The binder covers a patch of strands and loops on a CENP-V/GFA domain-containing protein from leotiomyceta, where aromatic side chains and cysteines lie among charged residues. The starting design has 68 residues in three helices, with helix 2 making most of the contact. All structures and outcomes here are computed, and no experiment supports them.

Target sequence: MPLMKGRCACDEVQYTVSLGSADEARTSLCHCSSCKRAFGTDHGLTTKVPVESYSYTKGVPRQYTQDNGVVREFCRTCGTFLCEYGEQAADKFRYLVWGTLDEKERDMVPPKGEFFCSQRAKWMPEIPGVFHKQEIKE

Starting design: PPAEADREMQELIAELLQAMNAGQDGSEDPELLFDFAYFALMQADDRGVSKETKAEAKRLLREFARQR

Structure prediction before any mutation:
């Protein structure tokens, strides 16, 4: 069974992901404006995992709930954004911030989808060989 | 424009429904389409999507997640 580990920058919050199989995790890269703002970079990058697979093993994150019902969990000490989830899937999935996975774990979960590609920063190339969606629909 | 955003979301809902009913349709992974719809719904307010369309999308995403 794959076991992945992650943490915040200051190590006060740690988590594990215990998967039945590798394909229970899926990483998506999103170019929408909301993701850029939340992540503070040119895209968002999350690894979706089943909620039962995800456990905090050290510390407790603080939560912020957006007006649209999306919950973001972060370290109260260092501010590291750890995961998010929306109300429509809160009892099924967590969307982990990919960069909080330990370095060796990241190569196990490369992006399988690139979303809102029409909003990709003009200086960034597309990701080859993955599912691409330009917008919701033309 | 809000009317265009609403229609686009309705089309995405229909696409996801088709993928759910067909299982594997050969052109798209239903799981990736679900993930895309999840992120699309997170920005629905900023795009002016109607409350009715948002509610329908939320209902569909919950049903998809439940079947997993």
């Amino acid at each position: 069974m794959p076991l992945m580990k992650g943490r915040c920058a200051c190590d006060e919050v740690q988590y594990t992901v215990s998967l039945g199989s590798a394909d229970e995790a899926r990483t998506s890269l999103c170019h929408c404006s909301s993701c850029k703002r939340a992540f503070g970079t040119d895209h968002g990058l999350t690894t979706k995992v089943p909620v039962e697979s995800y456990s905090y093993t050290k510390g407790v994150p603080r939560q912020y709930t957006q007006d649209n019902g999306v919950v973001r969990e972060f370290c109260r000490t260092c501010g590291t954004f750890l995961c998010e989830y929306g109300e429509q899937a809160a009892d099924k999935f967590r969307y982990l911030v990919w960069g909080t996975l330990d370095e060796k774990e990241r190569d196990m979960v490369p992006p399988k989808g690139e979303f809102f590609c029409s909003q990709r920063a003009k200086w960034m190339p597309e990701i080859p060989g993955v599912f691409h969606k330009q917008e919701i629909k033309e | 424009p809000p009317a265009e955003a609403d229609r686009e979301m309705q089309e995405l809902i229909a696409e996801l429904l088709q993928a759910m009913n067909a299982g594997q349709d050969g052109s798209e992974d239903p799981e990736l389409l679900f993930d895309f719809a999840y992120f699309a719904l997170m920005q629905a307010d900023d795009r002016g999507v109607s409350k009715e369309t948002k509610a329908e999308a939320k209902r569909l995403l919950r049903e998809f997640a439940r079947q997993r």

Replacements are always in the binder, and each variant is built on the running best, initially the starting design.

## Variant 1: E11Q/Y38F

Binder E11 (helix 1) lies against target K137. Binder Y38 (helix 2) touches target Q88 and Y95 and hydrogen-bonds to the G86 backbone. Is E11Q/Y38F predicted to outperform the running best?

Prediction: No, they are on par, so the start stays. Q11 only grazes target K137, while F38 rests on target Y85 and Y95. Aromatic packing may offset the lost hydrogen bond.

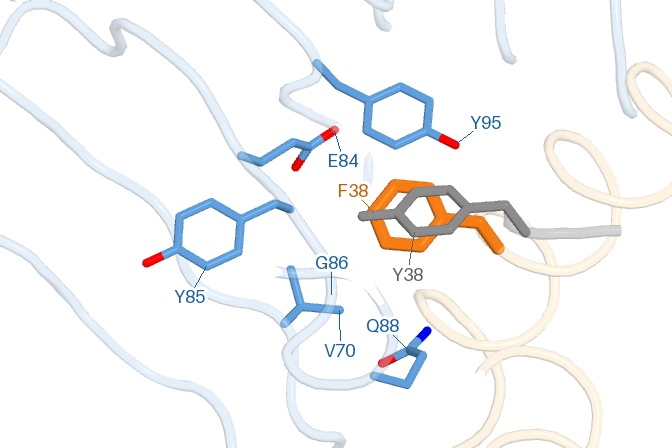
Y38F near target Y85, G86 and Y95, with the old side chain gray, the new one orange and target residues blue. Each close-up shows one of several predicted models, with close polar atoms joined by dashes; the text counts only contacts that most of the models share.

## Variant 2: D35H/F39L/K58R

On helix 2, D35 forms salt bridges with target R26 and K48, and F39 contacts target C30, C35, Y95 and F115. K58 (helix 3) pairs with target E87. Should we expect D35H/F39L/K58R to boost binding?

Prediction: No, expect a decline. The variant finds no reliable placement and is dropped. Removing an acid beside basic target residues could be responsible, as could shrinking F39.

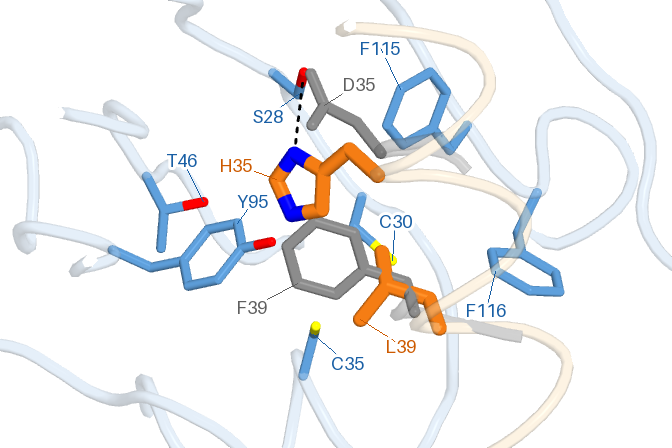
D35H and F39L near target C30, C35, Y95 and F115.

## Variant 3: L32W/L33T/A40D

On helix 2, L32 meets target R26, K112 and F131, L33 meets target K133, and A40 meets target I136. Would L32W/L33T/A40D be expected to outcompete the running best?

Prediction: No, it would plausibly lose, and it is set aside. Its position on the target is uncertain. Tryptophan may crowd its site, or aspartate may sit poorly against nonpolar target I136.

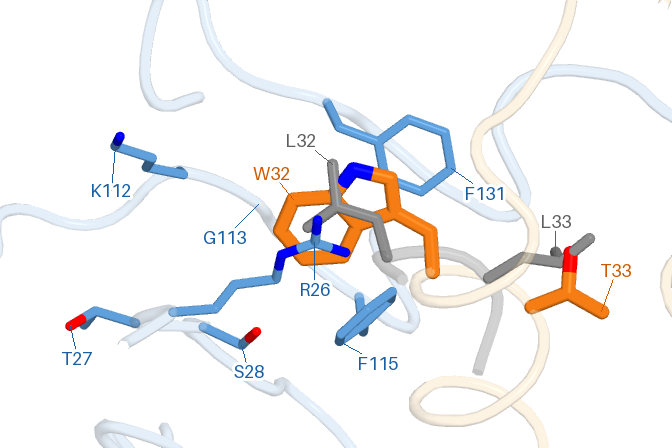
L32W and L33T near target R26, K112, F115 and F131.

## Variant 4: E8L/E31L/A40M/L61N

E8 (helix 1) touches target I136 and K137. On helix 2, E31 pairs with target R26 and A40 touches target I136. L61 (helix 3) lies on target Q88. Is this variant predicted to outperform the running best?

Prediction: No, it underperforms and is discarded. No dependable arrangement emerges, so contacts cannot identify the cause. Like variant 3, it enlarges A40, which may have little room.

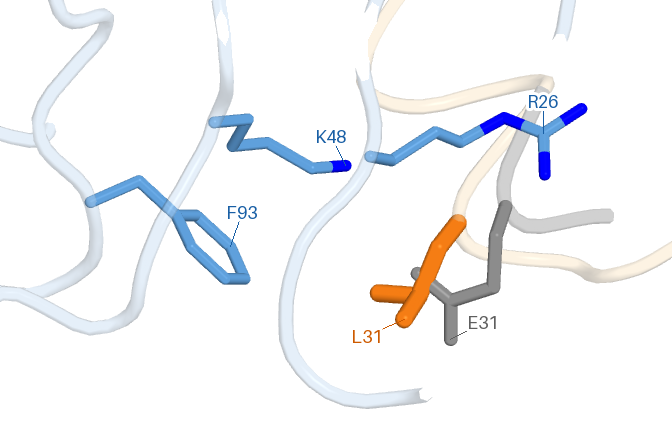
E31L near target R26, K48 and F93.

## Variant 5: D35E/Y38R/F39W

On helix 2, D35 pairs with target R26 and K48, Y38 lies along target G86, Q88 and Y95, and F39 covers target C30, C35, Y95 and F115. Should we expect D35E/Y38R/F39W to boost binding?

Prediction: No, expect little change; the start remains. E35 keeps the salt bridge to target K48, R38 forms one with target E84, and both hydrogen-bond to target Y95. W39 reaches target T46. The new polar bonds may simply balance the packing given up.

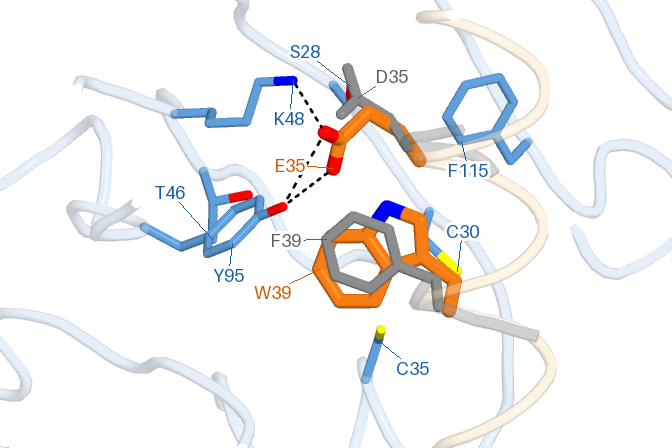
F39W and D35E near target C30, C35, T46, K48 and Y95.

## Variant 6: E11Q/D29E/E31H/Y38F

E11 (helix 1) touches target K137. On helix 2, D29 has no stable partner, E31 pairs with target R26, and Y38 bonds to the target's G86 backbone. Would this variant be expected to outcompete the running best?

Prediction: Yes, plausibly, and it becomes the running best. E29 reaches target F131, H31 lies against target R26, and F38 rests on target Y85 and Y95. Since E11Q/Y38F alone was neutral, adding D29E/E31H appears to make the difference, perhaps through better packing.

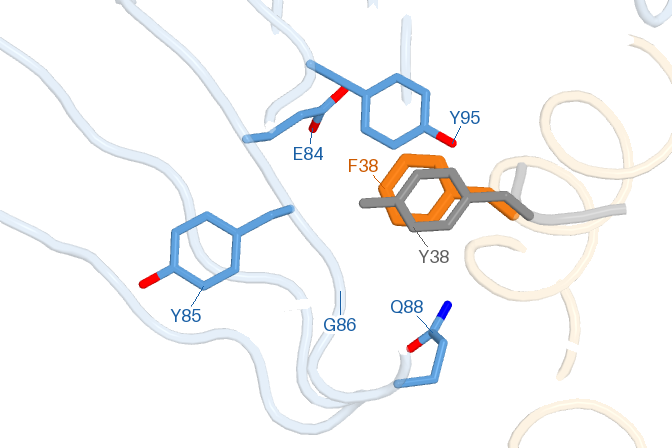
Y38F near target Y85, G86, Q88 and Y95.

## Variant 7: E4N/L33Y/L41D

E4 (helix 1) forms a salt bridge with target K137. On helix 2, L33 touches target K133 and L41 just brushes target Q88. Is E4N/L33Y/L41D predicted to outperform the running best?

Prediction: No, it underperforms badly and is dropped. N4 loses its partner, Y33 shifts to target F131, and D41 remains marginal. Binder K58 also parts from target E87. Lost charge pairing may contribute, and aspartate, a poor helix former, may unsettle helix 2.

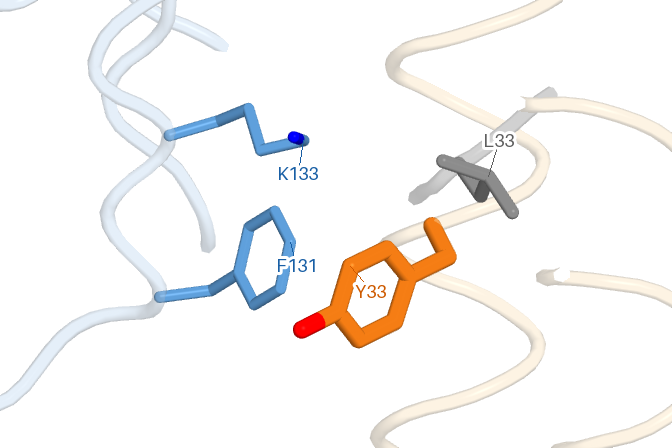
L33Y near target F131 and K133.

## Variant 8: F38N/F39Y/R47G

On helix 2, F38 rests on target Y85 and Y95, F39 covers target C30, C35, Y95 and F115, and R47 grazes target I136. Should we expect F38N/F39Y/R47G to boost binding?

Prediction: No, expect a decline; it is not kept. N38 hydrogen-bonds to target Q88 and Y95, Y39 bonds to target T46, and G47 has no lasting contact. These bonds may not repay the lost aromatic packing, and glycine may loosen the helix.

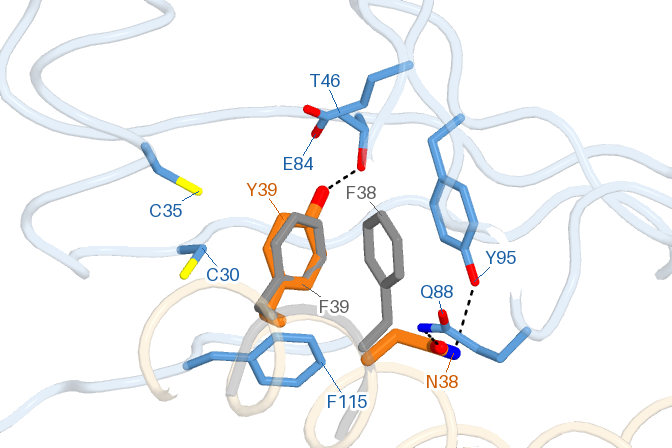
F39Y and F38N near target T46, Q88, Y95 and F115.

## Variant 9: F38Y/M42F/D45Y

On helix 2, F38 contacts target Y85 and Y95, M42 contacts target V70, and D45 skims target N68. Would F38Y/M42F/D45Y be expected to outcompete the running best?

Prediction: No, it would plausibly lose, so variant 6 stays. Y38 regains the bond to target G86, F42 spreads over target V70, G86 and Q88, and Y45 meets target N68. However, binder D35 and F39 lose target Y95, suggesting that the added bulk displaces the helix.

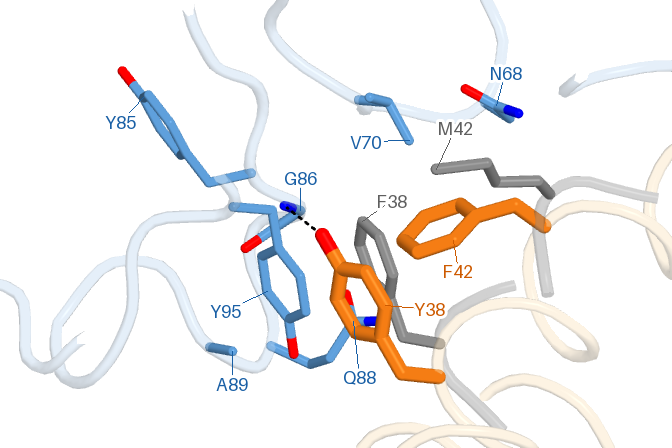
F38Y and M42F near target V70, G86, Q88 and Y95.

## Variant 10: E8Y/F36M/M42Q

E8 (helix 1) touches target I136 and K137. On helix 2, F36 spans target F115, F116, K133, E135 and I136, and M42 touches target V70. Is E8Y/F36M/M42Q predicted to outperform the running best?

Prediction: Yes, it outperforms it and is carried forward. Y8 has no settled contact, and M36 keeps target F115 and F116. Q42 retains target V70 and hydrogen-bonds to target S34, while binder Q43 bonds to target S33. This polar pairing may help, though no replacement is isolated.

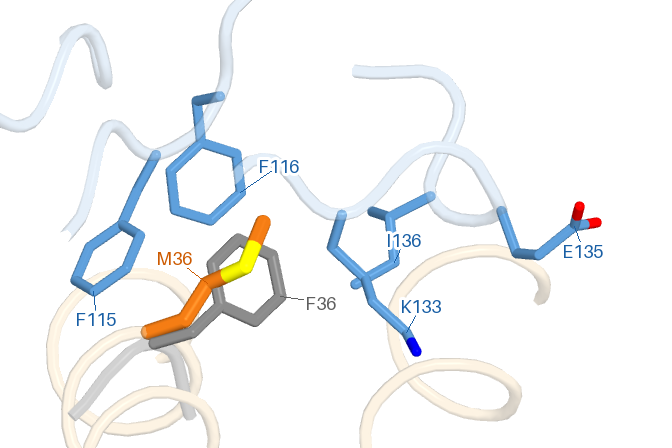
F36M near target F115, F116, K133 and I136.

## Variant 11: L41V/K58F/A65Q/R68I

L41 (helix 2) grazes target N68 and Q88. On helix 3, K58 touches target Q88 and A65 touches target A89 and K92. The terminal R68 lies on target F93. Should we expect this variant to boost binding?

Prediction: No, expect a steep decline; it is dropped. V41 stays marginal, F58 keeps target Q88, Q65 meets target K92 and F93, and I68 loses contact. Binder F34, Q42 and L61 lose target F93, S34 and Q88, respectively, so the helices may sit less snugly.

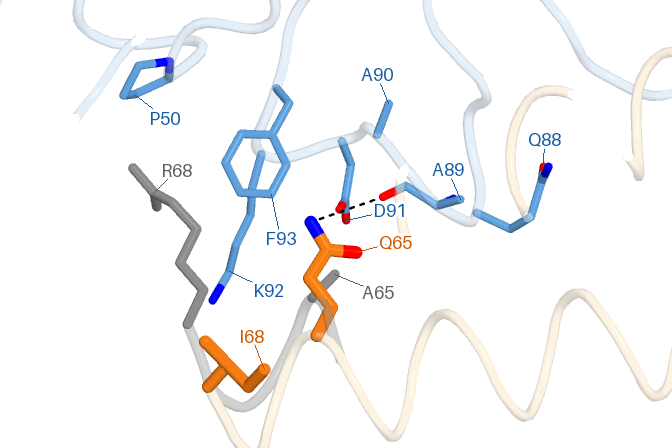
A65Q and R68I near target A89, K92 and F93.

## Variant 12: L32A/M36K/R47K

On helix 2, L32 contacts target K112, F115 and F131, M36 contacts target F115 and F116, and R47 pairs with target E138. Would L32A/M36K/R47K be expected to outcompete the running best?

Prediction: No, it would plausibly lose by a wide margin, and it is discarded. It has no trustworthy placement. Trimming leucine and putting a charge against the target's phenylalanines probably weakens hydrophobic packing.

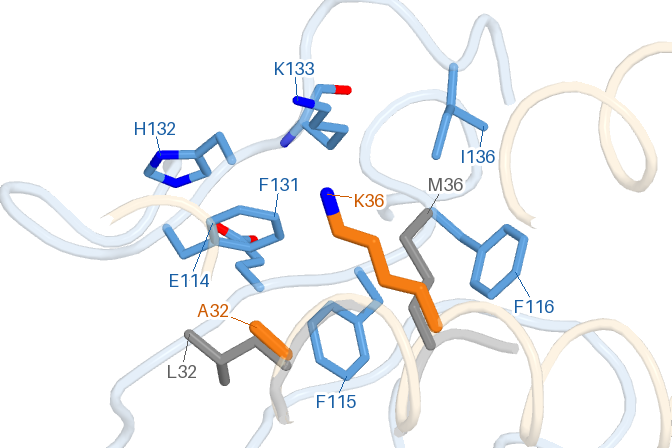
L32A and M36K, overlaid on the earlier design's pose, near target F115, F116 and F131.

## Variant 13: E28D/M36V

On helix 2, E28 forms a salt bridge with target K112, and M36 rests on target F115 and F116. Is E28D/M36V predicted to outperform the running best?

Prediction: Yes, it outperforms it and takes its place. D28 pairs with both target R26 and K112. V36 keeps the phenylalanines and adds target K133, while binder Y8 bonds to the target's Q134 backbone. Either replacement could be helping the binder settle more closely.

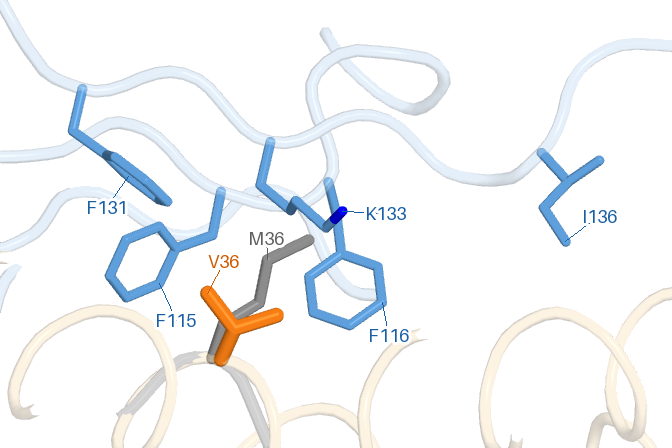
M36V near target F115, F116 and K133.

## Variant 14: D28E/L32P/L33F/V36I

On helix 2, D28 pairs with target R26 and K112. L32 touches target K112, F115 and F131, L33 touches target F131, and V36 touches target F115, F116 and K133. Should we expect this variant to boost binding?

Prediction: No, expect a large decline; it is not kept. E28 and F33 lose their partners, while P32 and I36 touch only target F115 and F131. Proline may distort the helix, since glutamate at 28 previously reached target K112.

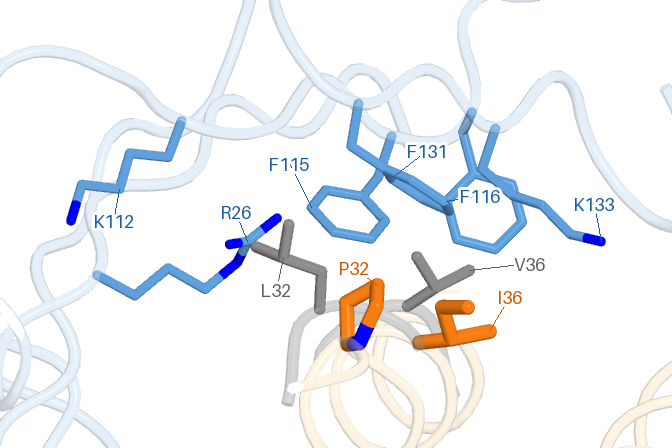
L32P and V36I near target K112, F115, F116 and F131.

## Variant 15: R7E/L41A

R7 (helix 1) has no regular target contact, and L41 (helix 2) only brushes target N68. Would R7E/L41A be expected to outcompete the running best?

Prediction: No, it would plausibly lose heavily, and it is dropped. E7 stays unengaged, and the A41 backbone bonds to target N68. Binder Y8 loses target Q134, and binder D28 loses its bridge to target R26. Contacts at the replaced positions do not explain this; L41 may support the binder's own fold.

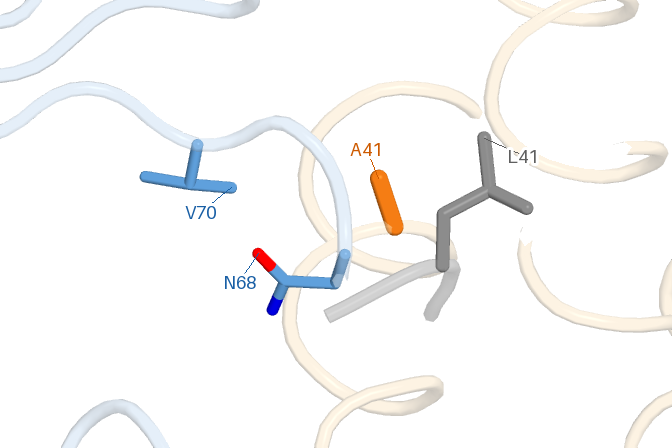
L41A near target N68 and V70.

## Variant 16: Y8E/V36Y/F39K/R68Q

Y8 (helix 1) touches target F116 and Q134 through I136. On helix 2, V36 meets target F115, F116 and K133, and F39 covers target C30, C35, Y95 and F115. Terminal R68 lies on target F93. Is this variant predicted to outperform the running best?

Prediction: No, they are on par, so it is not adopted. Y36 bonds to the target's Q134 backbone, K39 pairs with target E84, and Q68 keeps target F93. E8 bonds to the target's I136 backbone but approaches like-charged target E135. Gains and losses may cancel.

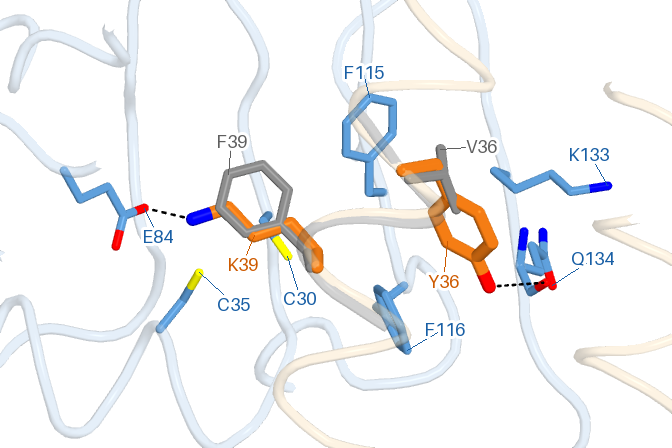
F39K and V36Y near target C30, C35, E84, F115 and Q134.

## What the predictions favor

The overall best is variant 13, with a confidently modelled interface and far better predicted binding than the start. It carries E8Y/E11Q/E28D/D29E/E31H/F36V/Y38F/M42Q.

Final design: PPAEADRYMQQLIAELLQAMNAGQDGSDEPHLLFDVAFFALQQADDRGVSKETKAEAKRLLREFARQR

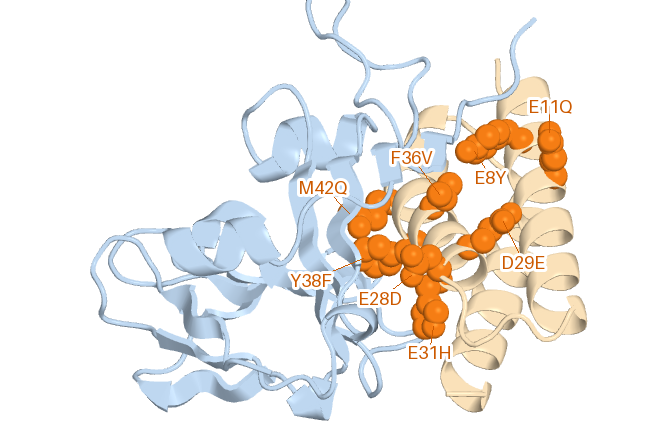
The final complex, with the target pale blue, the binder pale orange and side chains that differ from the start as orange spheres.

Helix 2 carries the interface. The predictions favor leucine at binder position 32 and an uncharged, largely nonpolar residue at 36, against target F115, F116 and F131. Phenylalanines at 38 and 39 suit target Y95 and its neighbours, although variants placing a base there to reach target E84 hold level. Acids at 28 and 35 complement target R26, K112 and K48, and glutamines at 42 and 43 supply hydrogen bonds. Binder Y8 and helix 3 add flanking contacts.

The predictions argue against proline or a large size change at 32, charge at 36, enlarging A40, and crowding aromatics into 42 and 45. Every variant replacing L41 fares far worse, despite its slight target contact. Because replacements come in groups, each of these preferences remains an inference.